Biochemist: This site mixes greasy helical surfaces with arginines, glutamates and loop backbone, so a binder must cover hydrophobic groups without stranding polar ones. The target is an AlpA family phage regulatory protein from Vibrio: MHTLVNKPFDRLLTVKEVSAIMGRSPKTLWRWWKVEKRFPVPIKSRNRALGWRESQIEHFLSQHSSD

The starting nanobody is: QVQLQESGGGLVQAGGSLRLSCAASGSTSGIYFMGWYRQAPGKEREFVAGIPFLRTEKYADSVKGRFTISRDNAKNTVYLQMNSLKPEDTAVYYCAVKKLVYDGEDDPDFRIKNYWGQGTQVTVSS

A model of the two together, with the target as the first chain:
Amino acid sequence: MHTLVNKPFDRLLTVKEVSAIMGRSPKTLWRWWKVEKRFPVPIKSRNRALGWRESQIEHFLSQHSSD
Amino acid sequence: QVQLQESGGGLVQAGGSLRLSCAASGSTSGIYFMGWYRQAPGKEREFVAGIPFLRTEKYADSVKGRFTISRDNAKNTVYLQMNSLKPEDTAVYYCAVKKLVYDGEDDPDFRIKNYWGQGTQVTVSS
Repeated sequence: MHTLVNKPFDRLLTVKEVSAIMGRSPKTLWRWWKVEKRFPVPIKSRNRALGWRESQIEHFLSQHSSD
Repeated sequence: QVQLQESGGGLVQAGGSLRLSCAASGSTSGIYFMGWYRQAPGKEREFVAGIPFLRTEKYADSVKGRFTISRDNAKNTVYLQMNSLKPEDTAVYYCAVKKLVYDGEDDPDFRIKNYWGQGTQVTVSS
């Protein structure tokens, strides 16, 4: 589950999509990355988070799973 | 809690096809993986197919090319289309769901919790 294979694209997931995957509100995700520095840096436009790349989320999940 | 409802098992002749369904309900937020495992008499439960929310479907080598997994996110349902069935595919098929579980909202560390269905029998006669 950790291979960054040569795929045609690395899809940009919206904040809403990442919120659903993580089971956490966008407010919580913002706090994790911005305040606590414990979540991947989002792709931004003019200080507004657009979302995260699939590879960023996959890496995070692989690094923080305890089981 | 996540509740899993499986359906679609049965008896089929070798070379035939079956389609399994598994619907998830309850606390479905944070489900990032849905899939199928199977257990034949006298053997350990083994992975068959899975569809991670973010990733391409995964298959056990023994079923590649014959089984296809798909997902309907609107219904929180995963399907397993089983074609070209062989007697060695005979087993109880279990739906499995993996969900992220946190101790508190402020902690990004999580555990993975697995939920299992009751199982549905698939029997392939020669």

Structural biologist: The structures here are computed rather than measured, so every binding effect is a prediction. Numbering is sequential along each chain, and all mutations are in the binder.

Biochemist: Does P52->F in CDR2 improve or worsen binding?

Structural biologist: It is predicted to improve it, making this the current lead. Proline has no steady contact, and phenylalanine only grazes target E54. The gain may be indirect: binder Y32 now meets target L61, and binder F53 meets target E54 and I57, although binder L54 loses some packing.

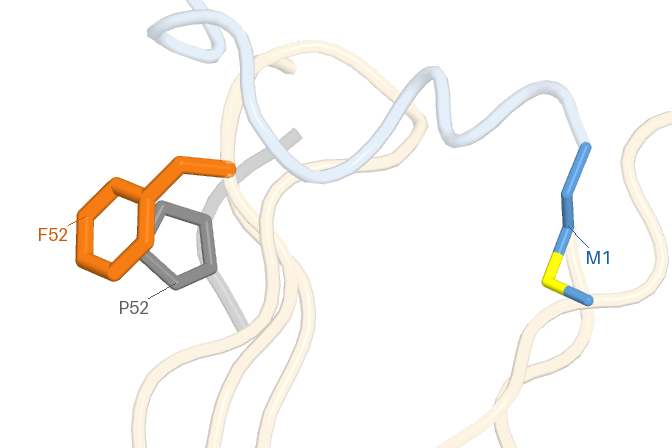
P52->F with target M1, showing the old side chain in gray, the new in orange and the target in blue. These views use one predicted model apiece and draw its polar contacts as dashes; the text follows the consensus of the predictions, so the two can differ.

Biochemist: How does F110->Y in CDR3 compare with the current lead?

Structural biologist: It should bind more weakly. Binder F110 nestles against target M22, F60, L61 and H64. That largely hydrophobic patch may not accommodate a hydroxyl, though the variant has no reliable pose to check.

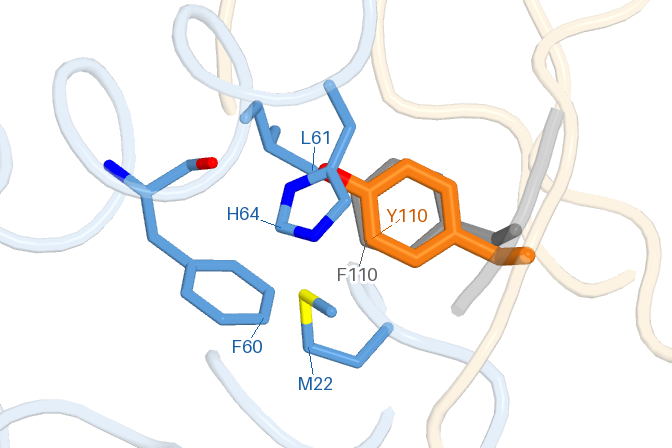
F110->Y with target M22, F60, L61 and H64.

Biochemist: Give me a call on F52->D/D106->L: keep, cut or indifferent?

Structural biologist: Cut; predicted binding worsens, and the docking is uncertain. Leucine cannot preserve the salt bridge from CDR3's D106 to target R31, and aspartate would put negative charge near target E54. Either could hurt.

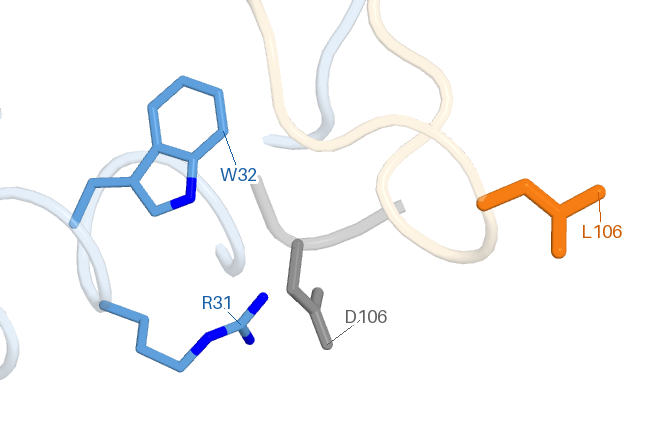
D106->L, overlaid on the earlier pose, with target R31 and W32.

Biochemist: With L100->W/P108->G/D109->W in CDR3, is binding tightened or loosened?

Structural biologist: Loosened, by the prediction, with no dependable pose. Binder L100 contacts target M22 and L61, binder P108 rests on target W32 and R38, and binder D109 pairs with that arginine. Added bulk, greater flexibility and lost charge are all suspects.

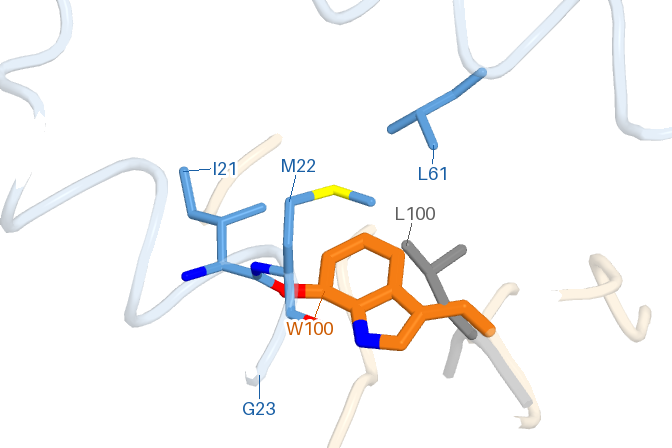
L100->W with target I21, M22, G23 and L61.

Biochemist: Does G30->I/Y32->V/G104->D improve binding?

Structural biologist: No, it is predicted to make it worse, and the geometry is unresolved. In CDR1, G30 skims target A20 through G23, and Y32 leans on target L61, which valine may not reach. CDR3's G104 makes a backbone hydrogen bond with target R24, perhaps helped by glycine's flexibility.

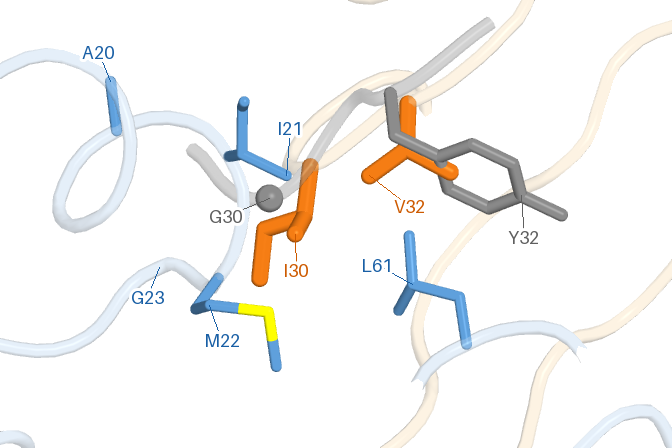
G30->I/Y32->V with target A20 through G23 and L61.

Biochemist: Would Y102->F/G104->T bind less well than the current lead?

Structural biologist: Yes, less well in the model. Phenylalanine preserves this CDR3 ring's packing on target M22, R24 and W32, but lacks the hydroxyl that bonds to M22's backbone. Threonine loses the glycine's hydrogen bond to target R24. A new backbone bond from binder D106 to target R31 apparently cannot compensate.

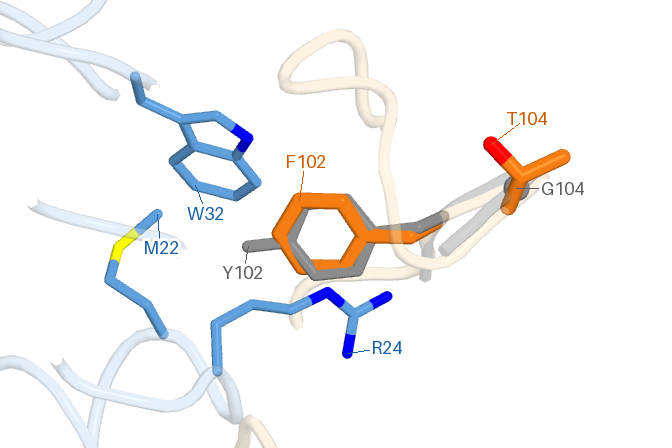
Y102->F/G104->T with target M22, R24 and W32.

Biochemist: Can you tell me whether F52->M/T56->G improves or worsens binding?

Structural biologist: It worsens predicted binding greatly, leaving no trustworthy pose. Glycine removes the hydroxyl with which CDR2's T56 can bond to target E54, while methionine replaces the ring that brushes that glutamate. Their effects cannot be separated.

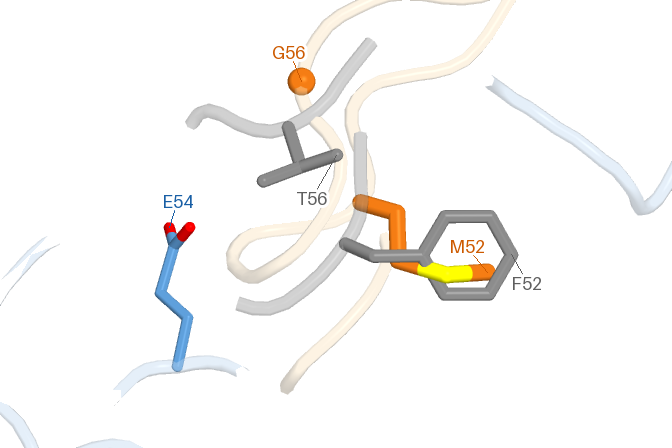
F52->M/T56->G with target E54.

Biochemist: Describe how D107->A binds compared with the current lead.

Structural biologist: About equally in the prediction, so it is not adopted. This CDR3 position gives up a salt bridge to target R38 and merely brushes target W32. The bridge seems dispensable, or is offset as other contacts rearrange.

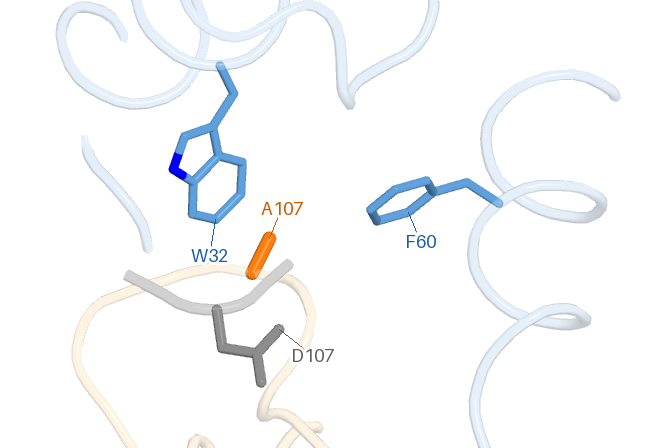
D107->A with target W32 and F60, the old binder overlaid on the new pose.

Biochemist: And G30->I alone: keep, cut or indifferent?

Structural biologist: Indifferent; computed binding is about flat, so glycine stays. Isoleucine packs against target M22 and G23, but contacts with target E17 and D67 disappear elsewhere. This suggests the earlier triple's loss involves Y32->V or G104->D.

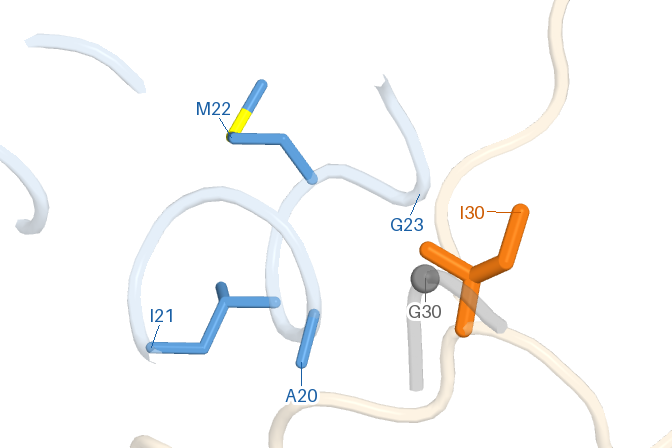
G30->I with target A20, I21, M22 and G23.

Biochemist: Does F53->G/R55->V/P108->Y tighten or loosen binding?

Structural biologist: It tightens it, going by the model, and becomes the current lead. Tyrosine retains proline's contacts with target W32 and R38, adds F60 and hydrogen-bonds to R38's backbone. Valine removes a likely repulsion with target R11, along with a salt bridge to target E17. Glycine surrenders broad packing, but the pose shifts, bringing binder Y32 and F52 onto target I21. No single mutation can take the credit.

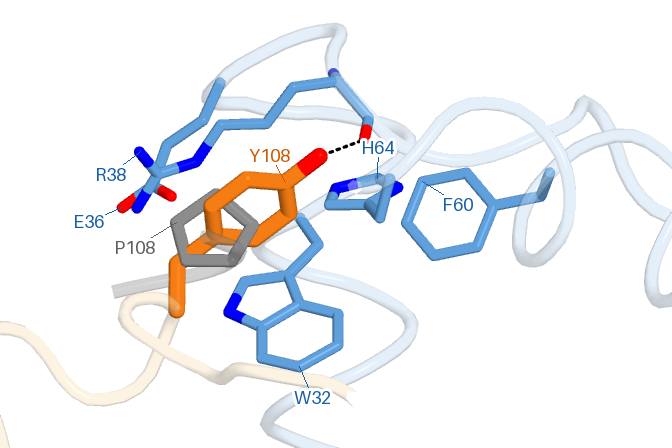
P108->Y with target W32, E36, R38, F60 and H64.

Biochemist: Does K58->H/D109->E improve binding?

Structural biologist: Yes, in the prediction, and both are carried forward. In CDR2, lysine's salt bridges to target E54 and E58 give way to histidine packing against E54 and hydrogen-bonding to it. That fit may explain the gain, since neither acid at binder position 109 makes steady contact, but the two change together.

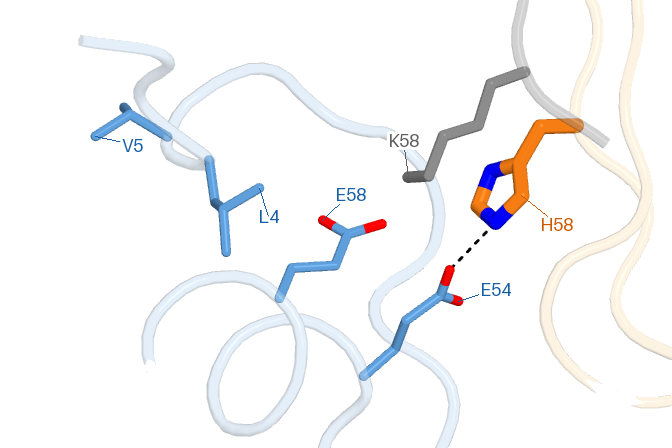
K58->H with target L4, V5, E54 and E58.

Biochemist: Would G53->S/Y108->T/F110->V bind less well than the current lead?

Structural biologist: Yes, far less well as modelled, with no clear placement. Binder G53 only grazes target I21, whereas binder Y108 and F110 together cover target M22, W32, R38, F60, L61 and H64. Short, branched side chains probably cannot span that surface.

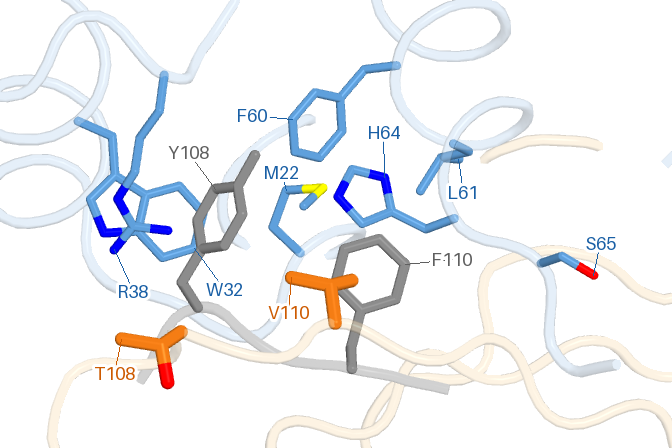
Y108->T/F110->V with target M22, W32, R38, F60, L61 and H64.

Biochemist: Does D103->R in CDR3 improve or worsen binding?

Structural biologist: It is expected to worsen it. Neither side chain touches the target steadily. Binder Y108 gains a hydrogen bond to target H64 and binder T56 loses packing on target R11, but the contacts do not explain the result.

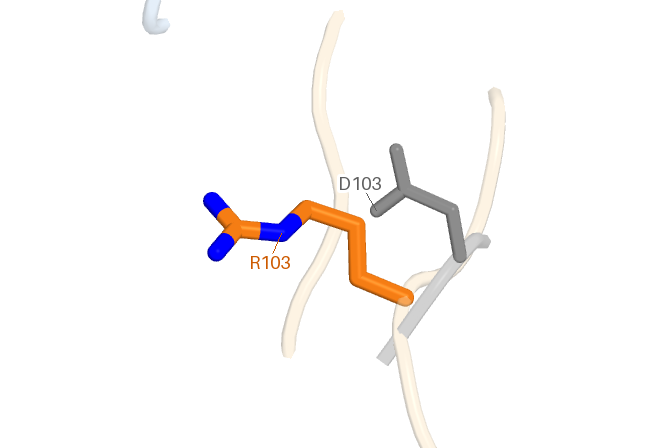
D103->R, with no target residue close enough to draw.

Biochemist: How does Y32->T/F52->N/Y102->W compare with the current lead?

Structural biologist: Predicted binding is much weaker, without a settled pose. By now binder F52 lies across target L13, I21, E54, I57, E58 and L61, with binder Y32 sharing I21 and L61. Small polar replacements probably suit this patch poorly. Tryptophan also lacks the hydroxyl that binder Y102 offers target M22's backbone.

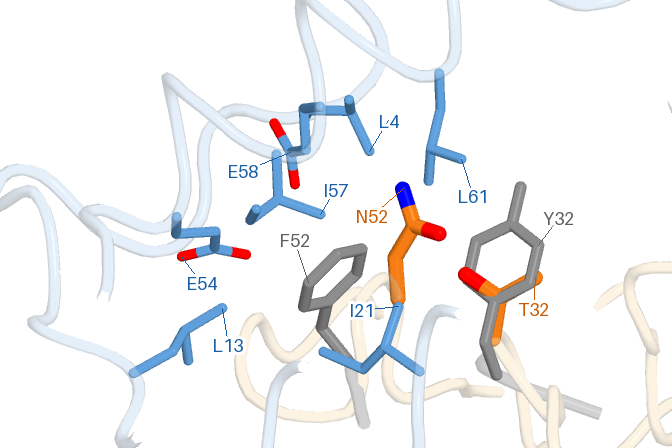
Y32->T/F52->N with target L13, I21, E54, I57, E58 and L61.

Biochemist: What is your call on H58->S?

Structural biologist: Cut; computed binding worsens. Histidine's packing and hydrogen bond with target E54 vanish, presumably because serine is too short. This isolates a contribution from binder position 58.

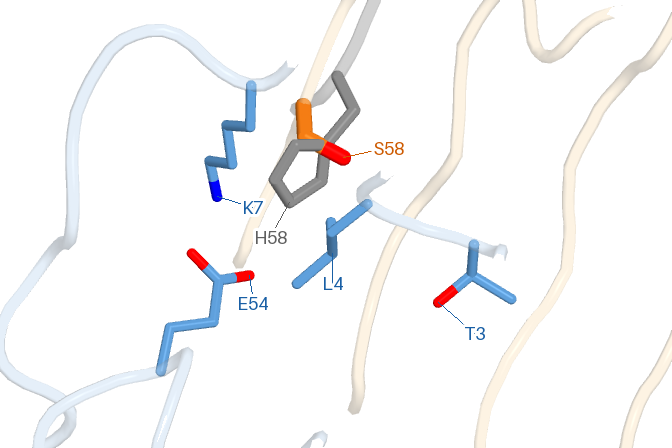
H58->S with target T3, L4, K7 and E54.

Biochemist: With T56->Q/H58->R/Y102->Q/Y108->D, is binding tightened or loosened?

Structural biologist: Greatly loosened, the prediction says, and no convincing arrangement emerges. Binder T56 and H58 hydrogen-bond to target R11 and E54 respectively, and longer replacements may not fit. Both tyrosine rings against target W32 also go, so the blame cannot be assigned.

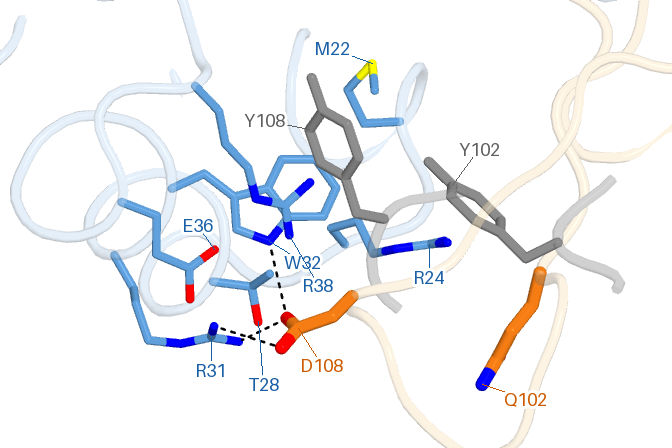
Y102->Q/Y108->D with target M22, R24, W32 and R38.

Biochemist: Does F33->A/L54->G/D103->R/D107->A improve binding?

Structural biologist: Yes, it is predicted to, and becomes the current lead. The first three positions, one in each CDR, make no steady target contact before or after. Binder A107 loses aspartate's links to target R31 and W32 but keeps its backbone bond to target R24, which gains backbone bonds from binder G104 and E105. Binder V55 settles on target E17, while contacts with target R11 and L61 are lost elsewhere. Loop rearrangement may explain the gain. Context seems important, since on earlier leads D103->R alone is unfavorable and D107->A neutral.

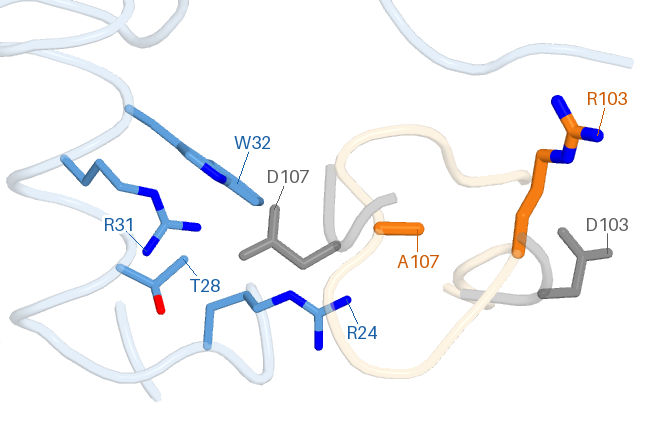
D103->R/D107->A with target R24, T28, R31 and W32.

Biochemist: Which design is best overall?

Structural biologist: That one, with far better predicted binding than the start and a moderately confident interface. It carries F33->A/P52->F/F53->G/L54->G/R55->V/K58->H/D103->R/D107->A/P108->Y/D109->E and reads: QVQLQESGGGLVQAGGSLRLSCAASGSTSGIYAMGWYRQAPGKEREFVAGIFGGVTEHYADSVKGRFTISRDNAKNTVYLQMNSLKPEDTAVYYCAVKKLVYRGEDAYEFRIKNYWGQGTQVTVSS

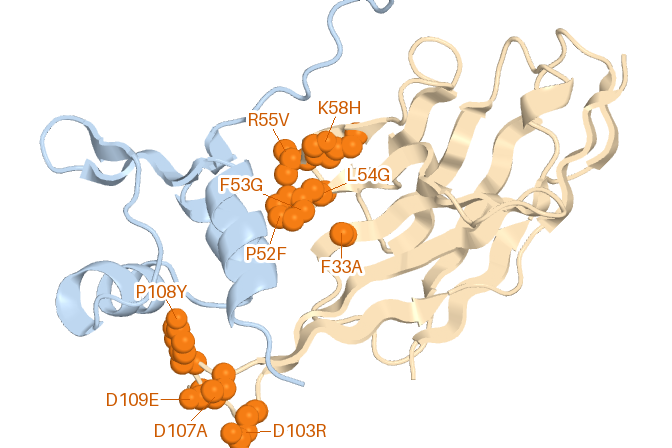
The final complex, with the target pale blue, the binder pale orange and side chains that differ from the start as orange spheres.

Biochemist: So what does this target want from a binder?

Structural biologist: The predictions favor aromatic coverage edged by hydrogen bonds. Binder Y32 and F52 cover the patch around target I21 and L61, while binder F110 meets target F60, L61 and H64, supported by the binder's aliphatic L100 and I112. Tyrosines suit binder positions 102 and 108, where the rings meet target W32 and the hydroxyls reach the backbone of target M22 and R38. Binder T56 and H58 supply polar partners for target E54, and CDR3's backbone engages target R24.

They disfavor adding a hydroxyl at binder position 110, shortening position 58 to serine, and combinations that strip away those rings or the hydroxyl at 102. Several salt bridges appear expendable, so charge pairing alone is a poor guide to this surface.